# Minibinder design against acyl-homoserine-lactone synthase

The target is acyl-homoserine-lactone synthase from Rhodobacterales.

Target sequence: MLRYLYATDLERAPDLAAGMFRDRAAQFRDRLGWDVQVDALGWETDQYDVCDPLYVIATDRSGAHLGSLRFLPTTGPHMLAEVFPHLAPRIHDRDVWEATRFCLAPRSPLGTARLLLLAASQLGLSMGLTHALGVFDGAMPRVYRRLGWEPEVLGQAAGIAAGRWTFDPAIHDRLCHATGVSPQRARDWFEADLGHLPLPT

Starting binder sequence: GLEVEVEVEVDDDDDDDETMVEGLAEVTDVDTGEVRYLPFFLFIDPDGDDKEIEFLGGGSPPEDLTDAIIRRAAALAQ

All structures and binding effects here are model predictions, and experiments might show something different.

## 1. E7→Q and E9→V

The first mutant removes two charges from the binder's first strand, where E7 rests against target L110 and E9 only grazes L110 and G111. The predicted effect is neutral, and the starting design remains the baseline. V9 settles against L110 while Q7 loses touch with the target, so one contact with this leucine may simply replace another.

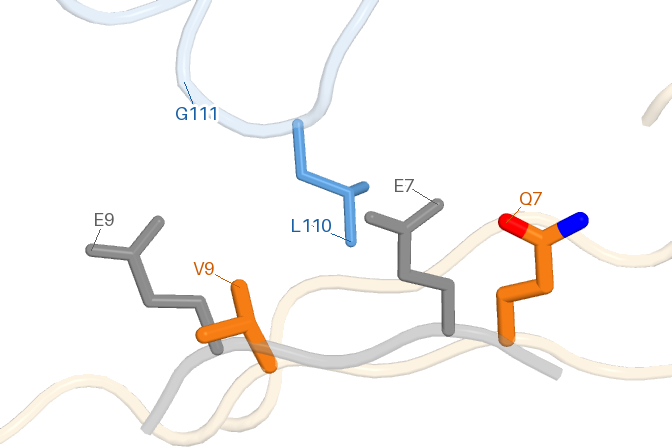
E7→Q and E9→V near target L110 and G111, with old side chains in gray, new ones in orange and target residues in blue. Here and below, any dashes link polar atoms that lie close in one sampled model; the text follows the consensus of the predictions, so the two can differ.

## 2. E18→Y and F43→R

Binder loop residue E18 forms salt bridges with target R142 and R145 and a backbone hydrogen bond to R146. F43, on the third strand, lies against target R142 and V143. The calculation disfavors replacing them with tyrosine and arginine, and both edits are dropped.

Y18 makes no lasting contact, R43 puts a positive charge near target R146, and binder D11 loses its salt bridge to that arginine. Removing an acid and adding a base could each be costly beside this arginine-rich helix.

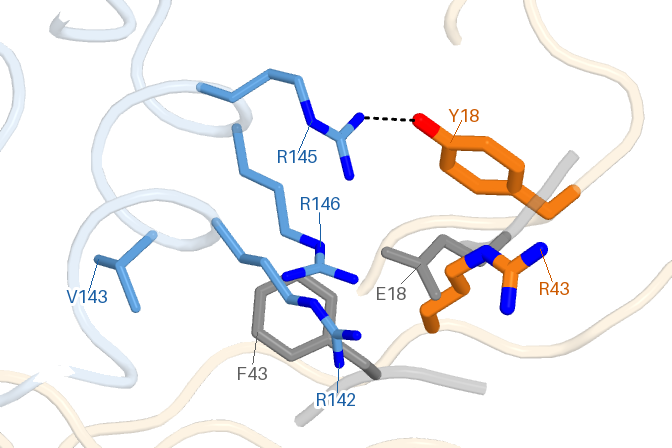
E18→Y and F43→R beside target R142, V143, R145 and R146.

## 3. Y37→L

On the binder's third strand, Y37 leans on target P106 and R107 and hydrogen-bonds to the arginine. Leucine here has a negative predicted effect, so the tyrosine stays. L37 still meets P106 but no longer engages R107, which suggests that a purely aliphatic side chain serves only part of this target loop.

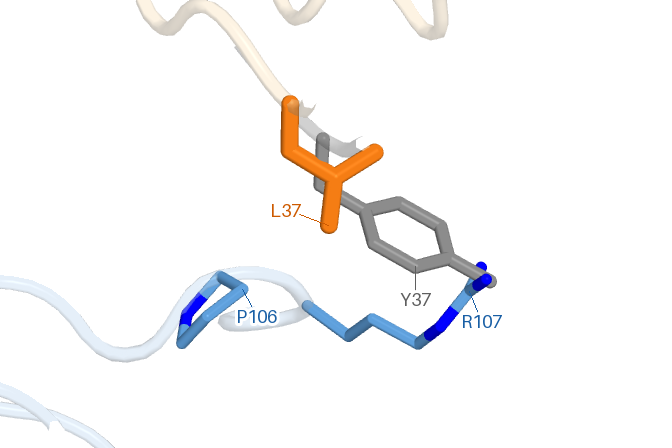
Y37→L at target P106 and R107.

## 4. Y37→D

The same tyrosine, with its contacts to target P106 and R107, now becomes aspartate. The calculation has no clear preference, and the baseline keeps Y37. D37 touches P106 and forms a salt bridge with R107. Taken with the leucine mutant, this suggests that engaging R107 matters more here than having an aromatic ring.

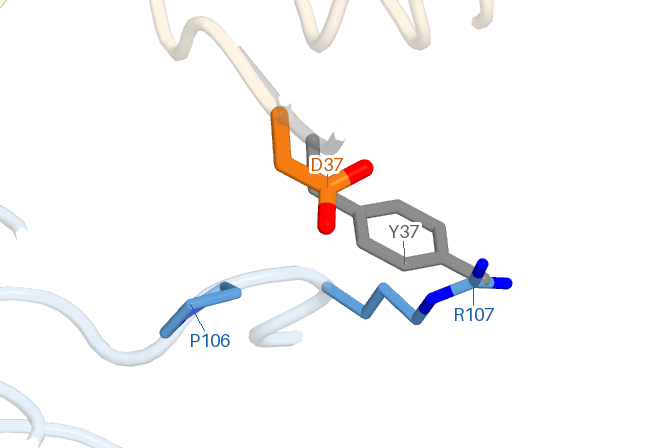
Y37→D with target P106 and R107.

## 5. D16→E and L38→F

Binder loop residue D16 pairs with target R145 and R146 and also rests against the latter. L38, on the third strand, has no persistent target contact. The mutant is strongly favored by the calculation and becomes the baseline.

E16 keeps the R145 salt bridge and still lies along R146, though without the charge pairing, while F38 makes no stable contact either. These contacts do not explain so large a gain, and neither edit can be credited alone.

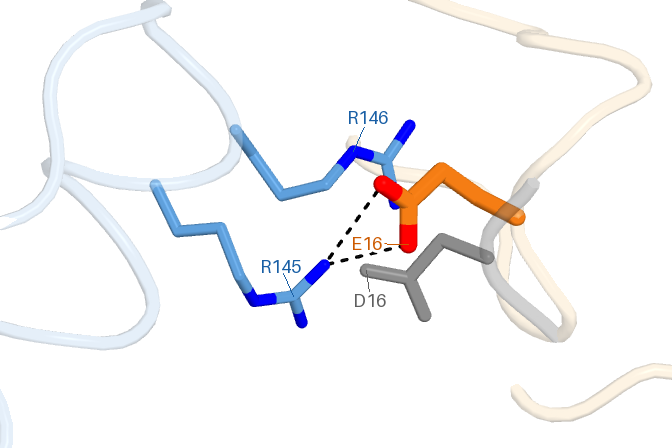
D16→E beside target R145 and R146.

## 6. P39→H

P39 sits in the binder's third strand and touches target L104. With histidine in its place the predicted effect is positive, and H39 joins the baseline.

The new ring contacts target L104, P106 and S108, and H39 hydrogen-bonds to the backbone of A105 and P106. Elsewhere, binder G58 gains a backbone hydrogen bond with target Q27, while F43 loses contact with R146. The likely benefit is that histidine both fits against the loop and offers its exposed backbone a hydrogen-bond donor, which proline cannot.

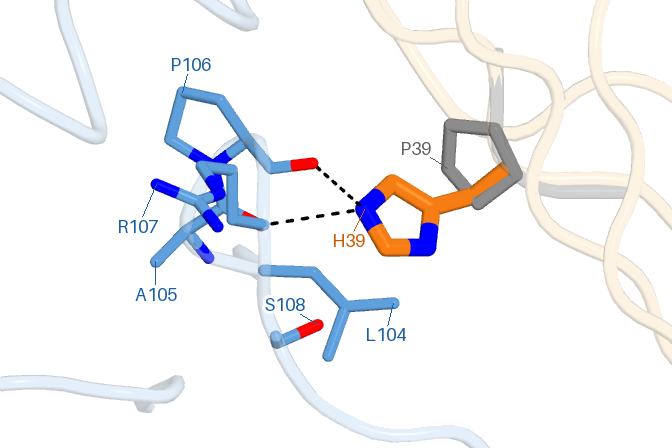
P39→H along the target loop from L104 to S108.

## 7. E52→S and E54→A

Two glutamates on the binder's fourth strand are shortened: E52, which forms a salt bridge with target R142, and E54, which lies against A139 and V143. The mutant is neither favored nor disfavored, and the baseline is unchanged. S52 hydrogen-bonds to R142, while A54 only brushes A139, M140 and V143. Neither glutamate appears essential, perhaps in part because serine still gives the arginine a polar partner.

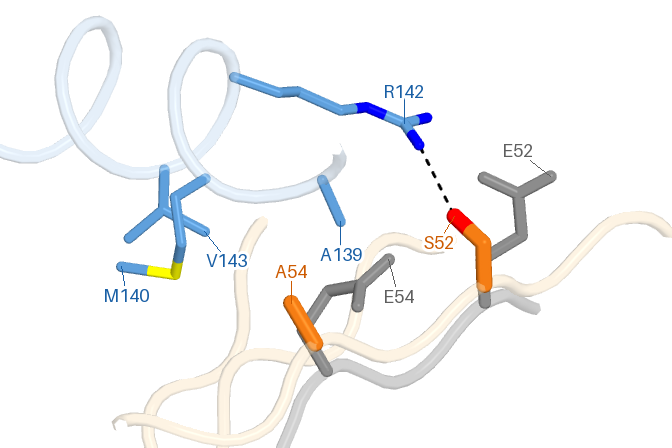
E52→S and E54→A near target A139, M140, R142 and V143.

## 8. D11→F and E52→D

Binder loop residue D11 makes salt bridges with target R114 and R146, and E52 makes one with R142. Changing them to phenylalanine and aspartate leaves the prediction about level, so neither edit is kept.

D52 preserves its salt bridge. F11 lies against R114 and L147 and has a backbone hydrogen bond to R146, while binder E9 and E22 take over the pairing with R114. New nonpolar contact and these nearby acids plausibly make up for the missing charge.

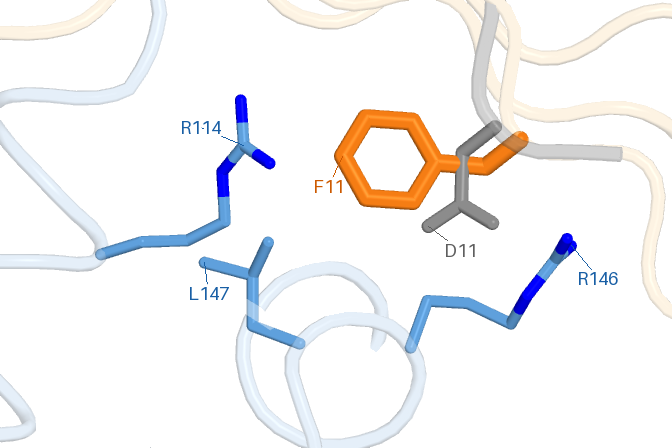
D11→F among target R114, R146 and L147.

## 9. E16→D and H39→P

This mutant returns two binder positions to their starting residues while retaining F38. E16 contacts target R145 and R146, and H39 contacts the L104–S108 loop, including its backbone. The predicted effect is negative, so E16 and H39 stay.

D16 regains the R146 salt bridge, but P39 reaches only L104. Losing the histidine's hydrogen bonds is a likely cost, in line with mutant 6, although the share due to position 16 remains unknown.

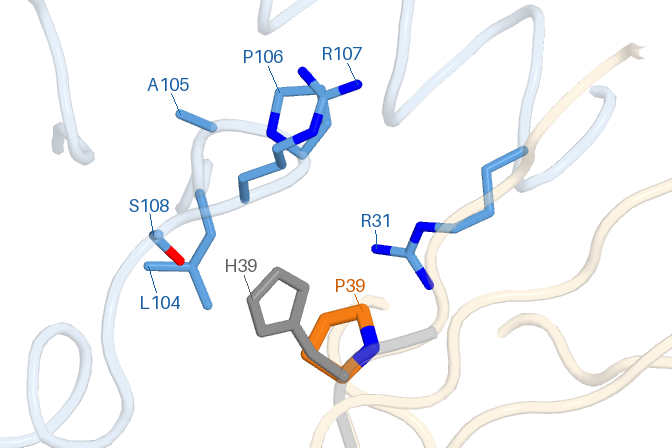
H39→P shown with target R31 and the loop from L104 to S108.

## 10. L56→F and G57→P

In the baseline, L56 on the binder's fourth strand touches target F102 and M140, and the adjoining loop residue G57 just reaches Q27. The calculation favors the pair of edits, which together give the new baseline.

F56 contacts F102, L104, M140 and Y144, and its backbone hydrogen-bonds to R31. P57 rests on Q27 and L32. Binder F38 now meets R31, and G58 switches its backbone hydrogen bond from Q27 to R31. The larger ring probably fills the hydrophobic patch better, and proline may stiffen the loop as well as adding contact, but their contributions are not separated.

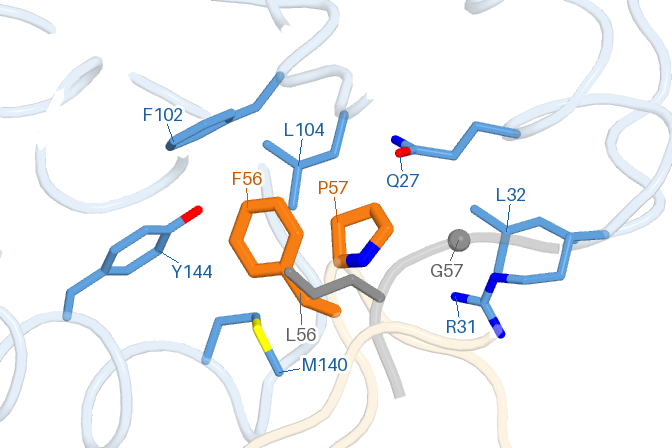
L56→F and G57→P among target Q27, R31, L32, F102, L104, M140 and Y144.

## 11. D13→E and G58→K

Both edits fall in binder loops. D13 has only fleeting contact with target R146, while G58 hydrogen-bonds through its backbone to R31. This mutant is disfavored and set aside.

E13 remains marginal. K58 forms a salt bridge with target D137, but its backbone bond to R31 is gone. Binder E16 also loses R145 and R146, although D15 picks up the latter. The new charge pair seems insufficient to offset these shifts, and the loop may need glycine's conformational freedom.

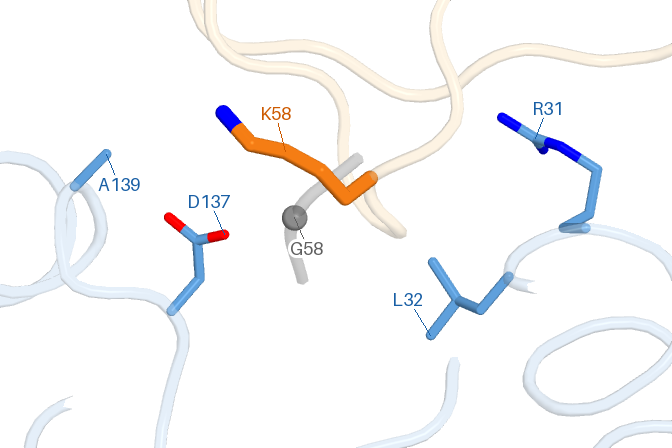
G58→K near target R31, L32, D137 and A139.

## 12. E9→L

E9, on the binder's first strand, now rests against target L110. Leucine makes no appreciable difference to the prediction, and E9 is retained. L9 touches the same residue, so, as with valine earlier, extra hydrophobicity appears to add little here.

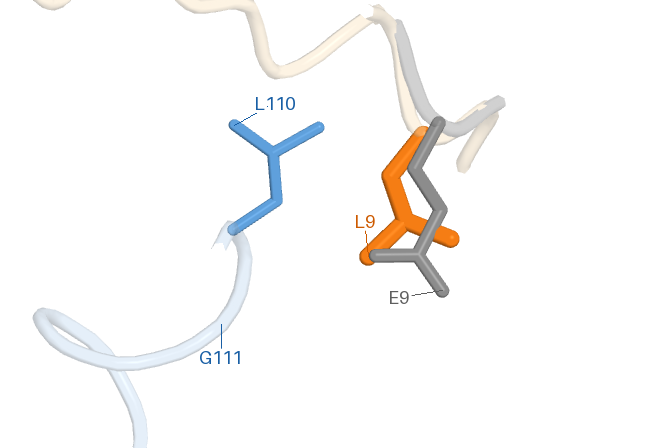
E9→L beside target L110 and G111.

## 13. F43→W and E54→M

Binder F43 currently contacts target R142, V143 and R146, while E54, on the fourth strand, touches V143. The combined predicted effect is negative, and the baseline stands.

W43 keeps R142 and V143 but loses R146, and M54 shifts to D137, A139 and M140. Farther away, binder F38 leaves R31, and H39 trades its hydrogen bonds to A105 and P106 for bonds to S108. The bulkier indole may disturb how the sheet sits, though the methionine could also be responsible.

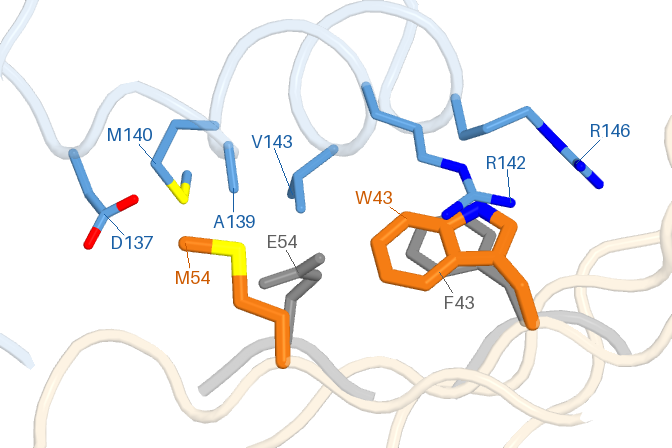
F43→W and E54→M with target D137, A139, M140, R142, V143 and R146.

## 14. E18→D

This edit shortens the binder loop acid that pairs with target R142 and R145 and makes a backbone hydrogen bond to R146. The calculation is indifferent, so E18 stays. D18 keeps the backbone bond and pairs with R142 and R146 instead. The clustered arginines seem able to accommodate an acid of either length.

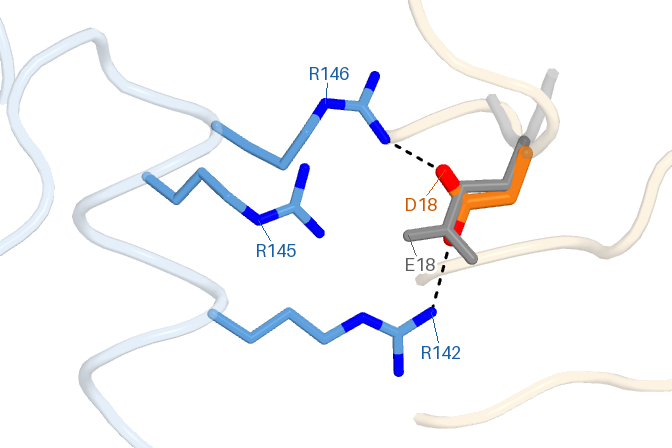
E18→D among target R142, R145 and R146.

## 15. F43→Y and G59→V

Binder F43 lies against target R142, V143 and R146, and loop residue G59 has a backbone hydrogen bond to R31. The calculation disfavors this mutant, and neither edit is adopted.

Y43 retains only R142, and V59 merely skims D30 and R31. Binder F38 and F56 also lose their contacts with R31. The added hydroxyl may fit poorly near V143, or the branched valine may distort the loop that holds R31.

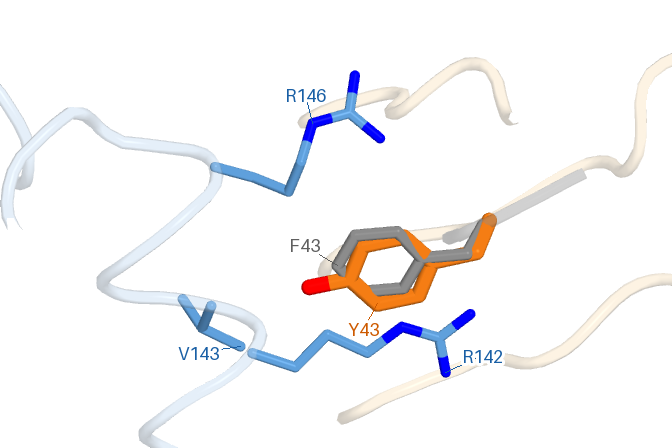
F43→Y beside target R142, V143 and R146.

## 16. E16→W

Binder loop residue E16 forms a salt bridge with target R145 and lies along R146. Tryptophan has a neutral predicted effect and is not taken up. W16 rests against both arginines, so contact with a broad aromatic face may compensate for the lost charge pair.

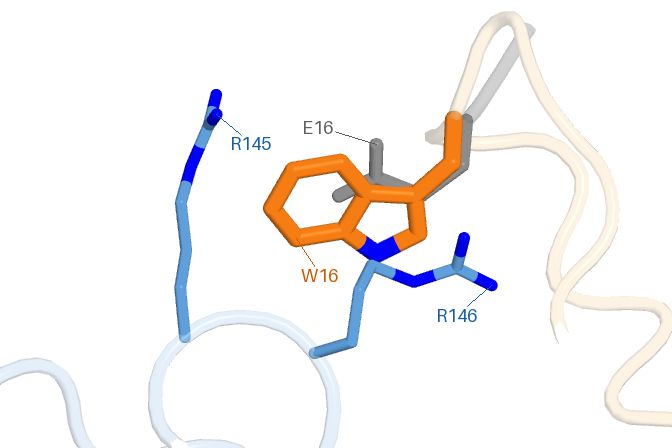
E16→W at target R145 and R146.

## 17. V8→T

V8, on the binder's first strand, is only in glancing contact with target L110. The prediction is essentially unchanged with threonine, and V8 remains. T8 is similar in shape and just as peripheral, which probably explains the lack of response.

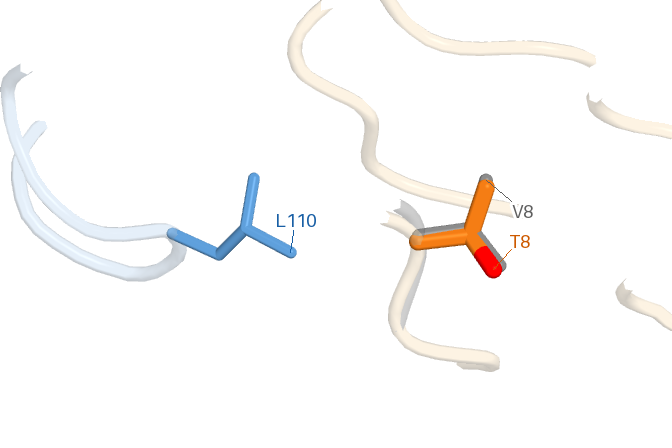
V8→T near target L110.

## The final design and what the target prefers

The best design is mutant 10, which carries D16→E, L38→F, P39→H, L56→F and G57→P. The calculation favors it over the start by a wide margin and models its interface with confidence.

Final binder sequence: GLEVEVEVEVDDDDDEDETMVEGLAEVTDVDTGEVRYFHFFLFIDPDGDDKEIEFFPGGSPPEDLTDAIIRRAAALAQ

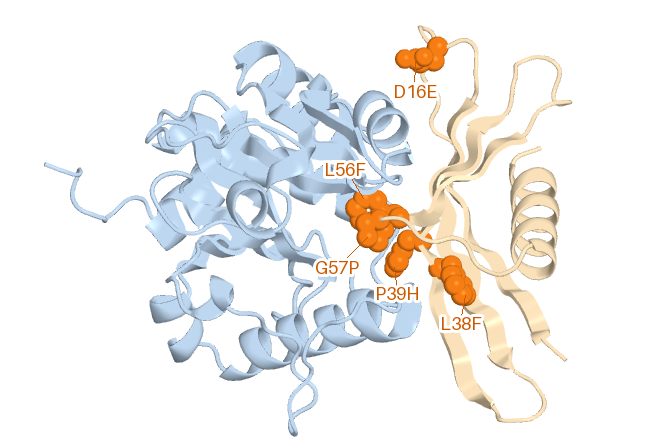
The whole final complex, with the target in pale blue, the binder in pale orange and side chains that differ from the start as orange spheres.

The predictions favor a binder that combines nonpolar contact from its strands with acidic loops. Binder H39, hydrogen-bonding to the backbone of target A105 and P106, is the only gain shown by a single edit. F56 and P57 are favored as a pair, covering the target's F102, L104, M140 and Y144 patch and neighboring Q27 and L32. E16 and F38 are likewise best kept together, though their gain is unexplained. F41, never varied, covers target V143 and L147. Position 37 appears to need a partner for target R107, with tyrosine or aspartate preferred over leucine.

Acids at binder positions 11, 16, 18 and 52 complement target R114, R142, R145 and R146, with some latitude: the calculation tolerates an aromatic residue at 11 or 16, aspartate at 18, and serine or aspartate at 52. The edits tried at positions 7 to 9 change little.

The predictions argue against putting positive charge near that arginine cluster, replacing F43, or adding side chains at G58 and G59, whose backbones hold target R31. Each of these cautions comes from mutants with two edits, so the individual costs remain uncertain.